# Substitutions in a minibinder against a Cyanophyceae FAD-dependent oxidoreductase

Target sequence, possibly one domain of the oxidoreductase: MTYTPDDVWRLLGELIVAQKETERRFQETERLLKEQSQETERLLKERSQATDKQIKQVSQQLGKLGNRLGEFVEWQVRPAAVRLFRERGIDVHE

Starting binder sequence: SRKTAEEYIAALEEYIRTTTDPALARRYAVIIYDMVEVRRRLEEQEERLERVLATPDDLDDDARRAIRAALRLVRRGIARADRILDEVYERIAQ

In silico complex, binder last:
């Protein structure tokens, strides 16, 4: 099984959407624990901020990958580019 | 070292049986079930990302870097879910 750039883009997009929901769930949990402990509040808040930083880093990498995928789609109108990818076993997907 | 979902739930069930504060027990139950599910979903995402990296491919360096960045984010999320679960566990298991 071979992964194409399009497959990677789709996977990373799914992960970003999932990570936004995951962060929401973490933040909601911080609110629930805040009602029960102020010590826990500070710790969870620090970890939420660190997670936001990591999400920004993945989003920046996705932007870079998105630019590369845009260039790849542009090449689809060039028969030589399509032939090259087929020779490497890479399936081009819209 | 790391507790299973079943271990967290067993501790919760014992807490529910013995607590004098059923409203607090319900709040902890919401947190435990939610974080167990978050952890499970992150572990599935980790497996998907690991499969991409383990498969021979023609992906360029930018795509591989994005996958590795996403993998780091997912692993940190698993650790964060574990820390929240352990913190609640310490409160309910005494």
């Amino acid at each position: 099984m071979t992964y194409t750039p399009d497959d990677v883009w789709r996977l990373l997009g799914e992960l970003i959407v999932a990570q936004k929901e995951t962060e929401r769930r973490f933040q909601e949990t911080e609110r629930l624990l805040k009602e029960q402990s102020q010590e826990t509040e500070r710790l969870l808040k620090e970890r939420s901020q660190a997670t936001d930083k990591q999400i920004k880093q993945v989003s920046q990498q996705l932007g870079k990958l998105g630019n590369r995928l845009g260039e790849f789609v542009e090449w689809q109108v060039r028969p030589a580019a399509v032939r090259l990818f087929r020779e490497r076993g890479i399936d081009v997907h819209e | 070292s790391r507790k299973t979902a079943e271990e967290y739930i067993a501790a919760l069930e014992e807490y529910i049986r013995t607590t004098t504060d059923p409203a607090l027990a319900r709040r902890y139950a919401v947190i435990i079930y939610d974080m167990v599910e978050v952890r499970r979903r992150l572990e599935e995402q980790e497996e998907r990302l690991e499969r991409v990296l383990a498969t021979p491919d023609d992906l360029d360096d930018d795509a591989r870097r994005a996958i590795r960045a996403a993998l780091r984010l997912v692993r940190r999320g698993i650790a964060r879910a574990d820390r929240i679960l352990d913190e609640v566990y310490e409160r309910i298991a005494q």

Every structure and binding outcome here comes from computation, and none from experimental measurement.

## Arg80→Gln

Q: What does Arg80→Gln, in binder helix 3, do?

A: It is computed to be unfavorable. Arginine forms salt bridges with target Glu23 and Glu30, hydrogen-bonds to Thr51, and lies against Phe26 and Arg47. Glutamine keeps only the Phe26 contact, suggesting that arginine's charge and reach matter. The starting design remains the parent.

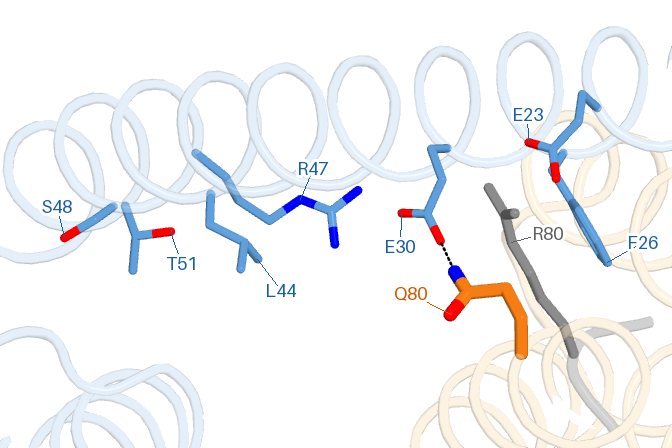
Arg80→Gln, with the old side chain gray, the new one orange, and target residues including Glu23, Phe26 and Glu30 blue. Here and below, any dashes link polar atoms that lie close in one sampled model; the discussion ignores those that don't recur across predictions.

## Asp34→Glu

Q: How does the helix 2 mutant Asp34→Glu fare?

A: Predicted binding is stronger, and this mutant becomes the parent. Both acids rest against target Arg25 and form a salt bridge with it, while binder Leu42 gains contact with target Phe26. The extra methylene may preserve the charge pair while letting the helix settle better.

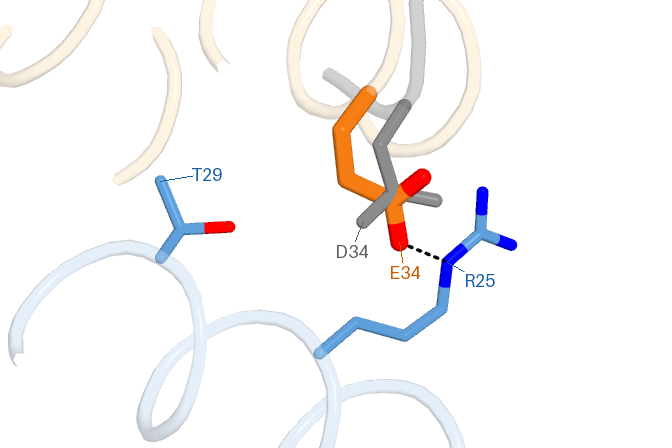
Asp34→Glu beside target Arg25 and Thr29.

## Ile84→Val

Q: What follows from Ile84→Val in helix 3?

A: The mutant is inferior by the score and is dropped. Isoleucine contacts target Phe26 and Glu30, whereas the shorter valine reaches only Glu30. The binder also shifts on the target, so the lost contact need not be the cause.

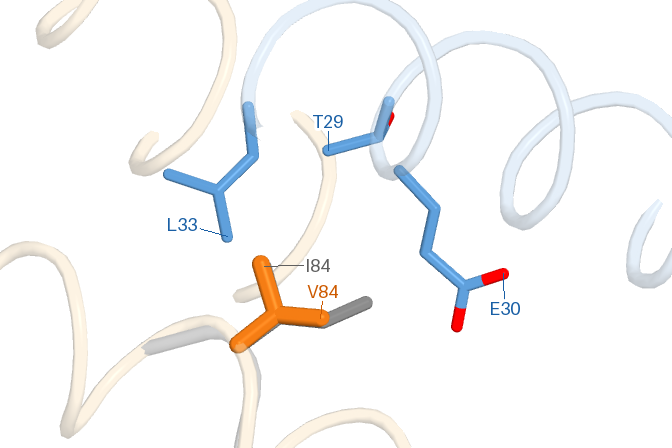
Ile84→Val near target Thr29, Glu30 and Leu33, with the parent overlaid on the new pose.

## Glu37→Asp and Asp57→His

Q: What happens when Glu37→Asp in helix 2 accompanies Asp57→His in the following loop?

A: The predicted effect is positive, and both substitutions enter the parent. Asp37 forms a salt bridge with target Arg25, which glutamate only grazed. His57 sets its ring against target Tyr3, which aspartate hardly reached. Either or both could explain the gain.

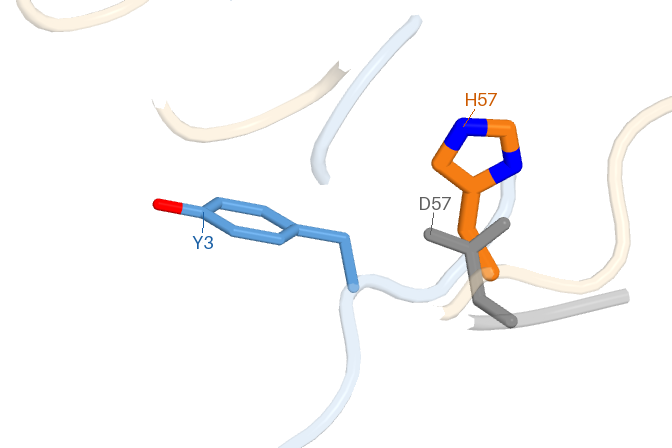
Asp57→His beside target Tyr3.

## Arg41→Lys and Ala70→Val

Q: How does a mutant with Arg41→Lys in helix 2 and Ala70→Val in helix 3 compare?

A: It is predicted to be neutral, so the parent stays. Lysine, like arginine, puts a positive charge near target Arg25. Valine meets target Leu12 and Leu15 more fully than alanine, but binder Leu49 loses target Leu11, perhaps offsetting that contact.

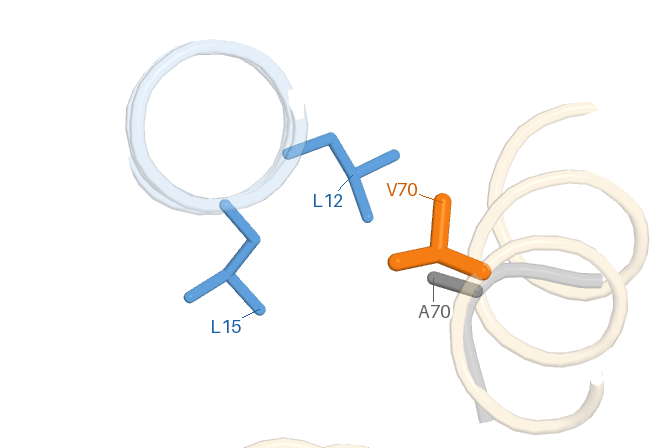
Ala70→Val near target Leu12 and Leu15, with the parent overlaid on the new pose.

## Val38→Phe and Gln45→Phe

Q: What do Val38→Phe and Gln45→Phe do together in helix 2?

A: They are predicted to be strongly deleterious and are dropped. In the parent, Val38 sits against target Arg25 and Phe26, and Gln45 against target Leu15. The mutant cannot be placed reliably. The rings may crowd the interface, but neither can be blamed individually.

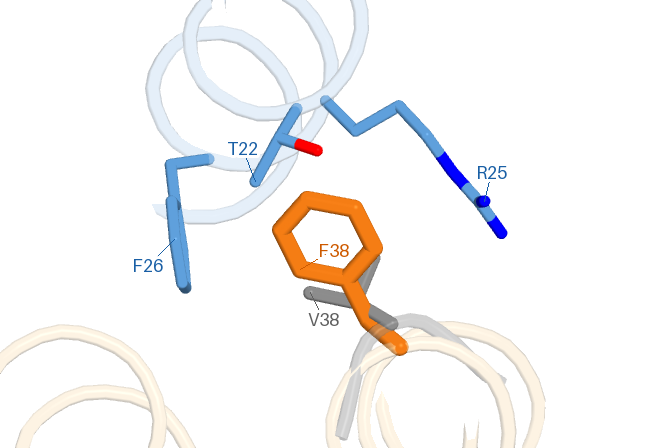
Val38→Phe overlaid on the parent's pose, near target Thr22, Arg25 and Phe26.

## Gln45→Ile

Q: What about Gln45→Ile alone?

A: Predicted binding is much weaker, and the parent stays. Both side chains contact target Leu15. Binder Leu42 and Leu49 lose target Phe26 and Leu15, respectively, although new contacts appear, including a salt bridge from binder Arg41 to target Glu21. The hydrophobic losses may dominate, but the contacts do not clearly explain so large a decline.

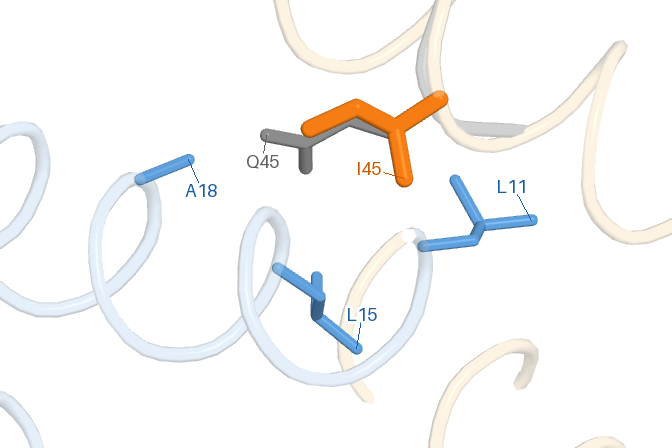
Gln45→Ile near target Leu11, Leu15 and Ala18, with the parent overlaid on the new pose.

## Leu42→Asn and Ile84→Leu

Q: How do Leu42→Asn in helix 2 and Ile84→Leu in helix 3 fare?

A: The predicted effect is negative, so neither is kept. Asn42 trades leucine's contacts with target Thr22 and Phe26 for a hydrogen bond to target Gln19. Binder Leu84 retains isoleucine's partners. Lost nonpolar contact at position 42 is the likelier cause, though it is not isolated.

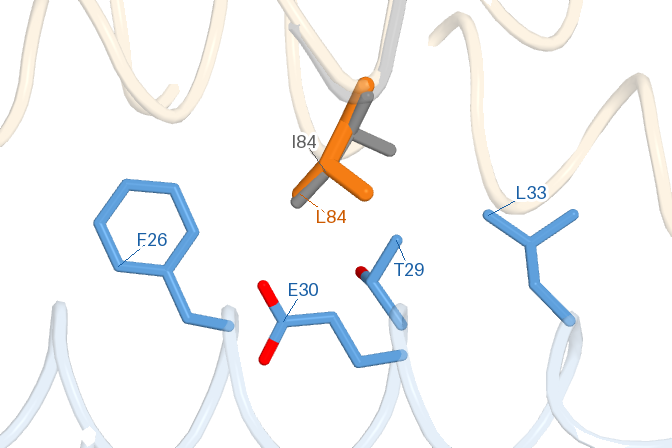
Ile84→Leu near target Phe26 and Glu30, with the parent overlaid on the new pose.

## Ala66→Gly and Ile84→Asn

Q: What is the effect of Ala66→Gly with Ile84→Asn, both in helix 3?

A: The mutant is about level by the score and is not adopted. Position 66 only brushes target Leu12 either way. Asn84 leaves target Phe26 but hydrogen-bonds to Glu30 and contacts Leu33, which may compensate.

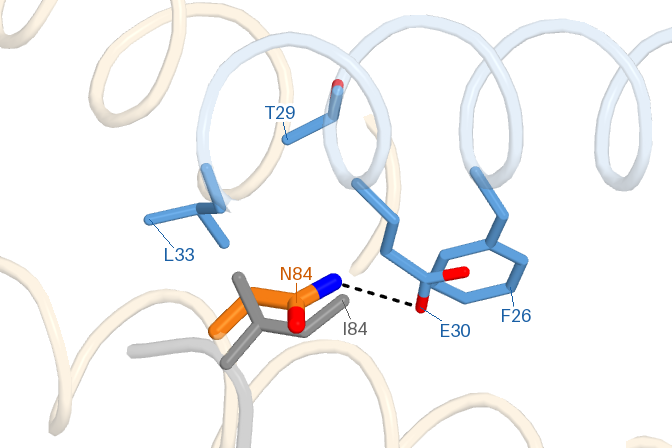
Ile84→Asn among target Phe26, Thr29, Glu30 and Leu33.

## Leu24→Asp

Q: What does Leu24→Asp do near the start of helix 2?

A: It is computed to be neutral, leaving the parent unchanged. Leucine leans on target Gln36, while aspartate hydrogen-bonds to it, apparently an even trade.

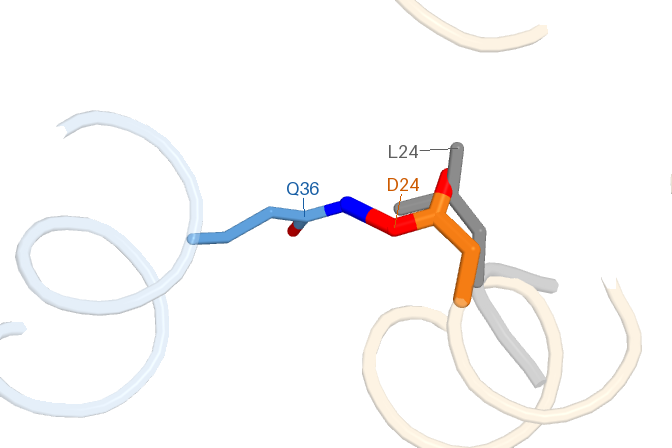
Leu24→Asp beside target Gln36.

## Arg80→Thr

Q: How does Arg80→Thr compare with the parent?

A: It is far inferior by the score and is discarded. Threonine still touches target Phe26 but loses the salt bridges to Glu23 and Glu30. Binder Leu42 and Ile84 also lose target Phe26 and Glu30, respectively. As with glutamine, an uncharged residue seems poorly matched to this acidic patch.

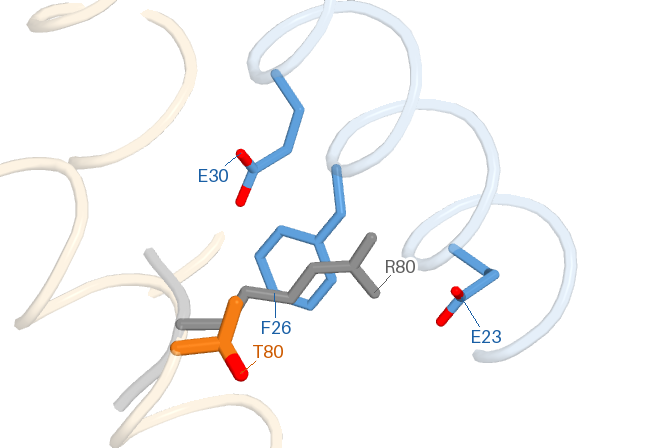
Arg80→Thr beside target Glu23, Phe26 and Glu30.

## Met35→Phe and Arg80→Gln

Q: What happens when Met35→Phe in helix 2 joins Arg80→Gln?

A: The pair is computed to be highly unfavorable and is dropped. The parent's Met35 lies against target Phe26 and Thr29, and its Arg80 supplies salt bridges, but the mutant has no dependable pose. Arg80→Gln was already unfavorable alone, so phenylalanine's share is unknown.

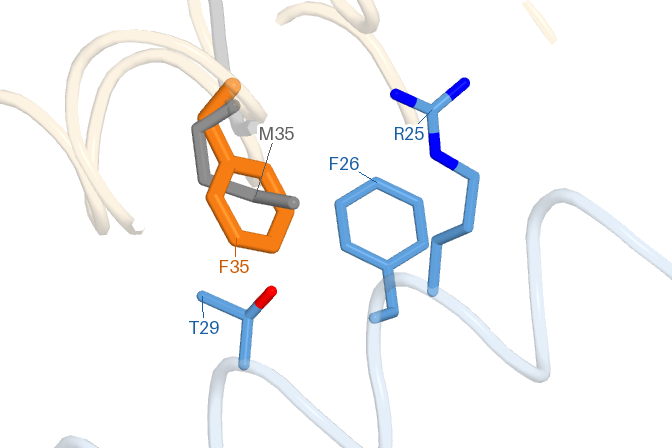
Met35→Phe overlaid on the parent's pose, near target Arg25, Phe26 and Thr29.

## Thr55→Phe

Q: What does Thr55→Phe do in the loop after helix 2?

A: Predicted binding is about the same, and the parent stays. Threonine contacts target Tyr3, while phenylalanine finds no consistent partner, suggesting that this contact is dispensable.

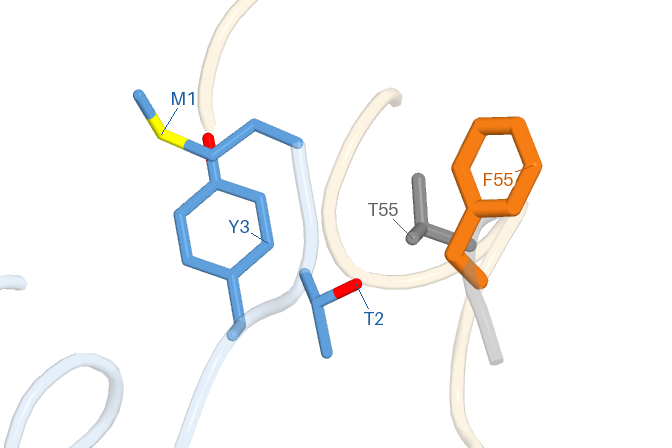
Thr55→Phe near target Met1, Thr2 and Tyr3.

## Ala66→Asn and Arg80→Pro

Q: How do Ala66→Asn and Arg80→Pro fare in helix 3?

A: The predicted effect is strongly negative, and neither is kept. No reliable complex emerges. Ala66 only skimmed target Leu12, whereas proline removes the charge that paired with target Glu23 and Glu30 and can disrupt a helix. Proline is therefore the likelier cause, though asparagine may contribute.

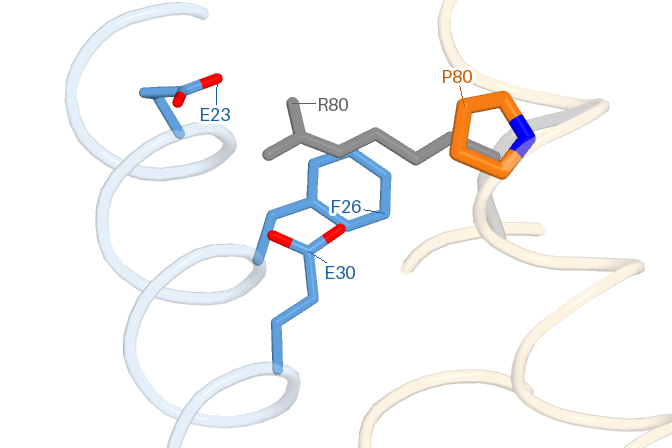
Arg80→Pro overlaid on the parent's pose, near target Glu23, Phe26 and Glu30.

## Arg27→Lys and Asp37→Ala

Q: What follows from Arg27→Lys with Asp37→Ala in helix 2?

A: Predicted binding is weaker, so the parent stays. Lys27 exchanges arginine's hydrogen bond to target Gln36 for a salt bridge with target Glu35. Ala37 cannot keep aspartate's salt bridge to target Arg25. Either loss could be responsible.

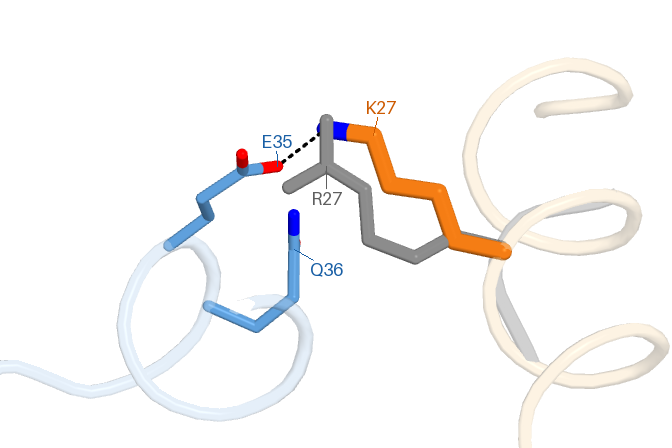
Arg27→Lys near target Glu35 and Gln36, with the parent overlaid on the new pose.

## Leu24→Ala and Ala70→Gln

Q: What do Leu24→Ala in helix 2 and Ala70→Gln in helix 3 do together?

A: They are predicted to be beneficial, and both enter the parent. Ala24 nearly lets go of target Gln36, while Gln70 rests against target Leu12 and Leu15, which alanine scarcely reached. Binder Ala63 and Ala66 gain target Trp9, and binder Val30 gains target Leu32, though binder Leu49 loses target Leu11. Glutamine's length may help, but it is not tested alone, and valine met the same leucines in a neutral mutant.

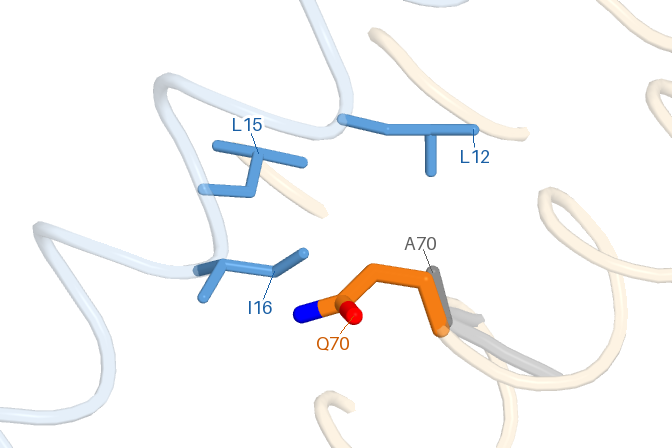
Ala70→Gln near target Leu12, Leu15 and Ile16, with the previous parent overlaid on the new pose.

## Arg26→Met and Met35→Tyr

Q: How do Arg26→Met and Met35→Tyr fare in helix 2?

A: The mutant is far inferior by the score and is dropped. In the parent, Arg26 contacts target Phe85 and hydrogen-bonds to the backbone of target Asp91, while Met35 meets target Phe26 and Thr29. The mutant's placement is too uncertain to assign contacts. Losing that hydrogen bond or crowding position 35 could explain the result.

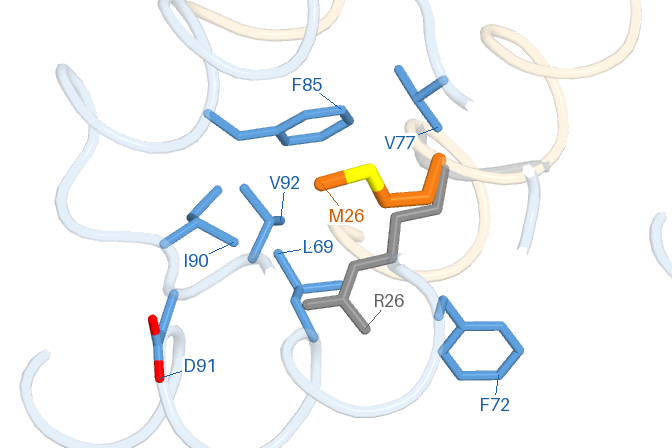
Arg26→Met overlaid on the parent's pose, near target residues including Phe85 and Asp91.

## The resulting design

The best design carries Leu24→Ala, Asp34→Glu, Glu37→Asp, Asp57→His and Ala70→Gln. Its predicted binding is far stronger than the starting binder's, and its interface is modelled with confidence.

Final sequence: SRKTAEEYIAALEEYIRTTTDPAAARRYAVIIYEMVDVRRRLEEQEERLERVLATPHDLDDDARRAIRAQLRLVRRGIARADRILDEVYERIAQ

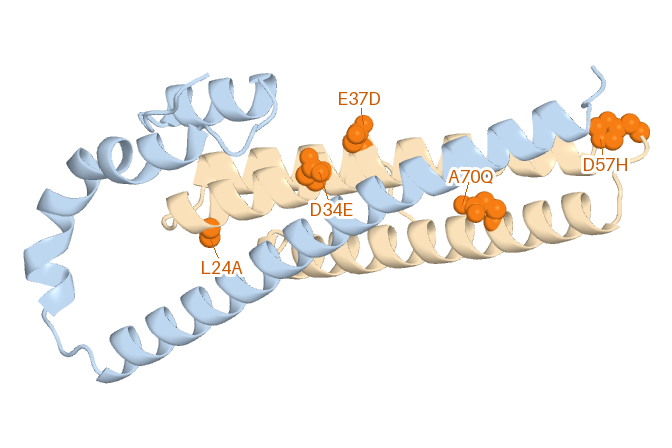
The final complex, with the target pale blue, the binder pale orange and the substituted side chains as orange spheres.

## What this target wants

The predictions favor complementary charges: binder Arg80 facing target Glu23 and Glu30, and binder Glu34 and Asp37 facing target Arg25. Single substitutions directly support Arg80 and Glu34, while the evidence for Asp37 comes from pairs.

They also favor nonpolar side chains around target Phe26, supplied by binder Met35, Val38, Leu42 and Ile84, although position 84 tolerates asparagine in one pair. Near target Leu15, they much prefer glutamine to isoleucine at binder position 45, and favor Gln70 when it accompanies Ala24. Binder positions 24 and 55 appear permissive.

The predictions argue against removing the charge at binder position 80 or shortening Ile84 to valine. With less certainty, because the substitutions come in pairs, they disfavor aromatic rings at positions 35, 38 and 45, asparagine at 42, and replacing Arg26 or Arg27.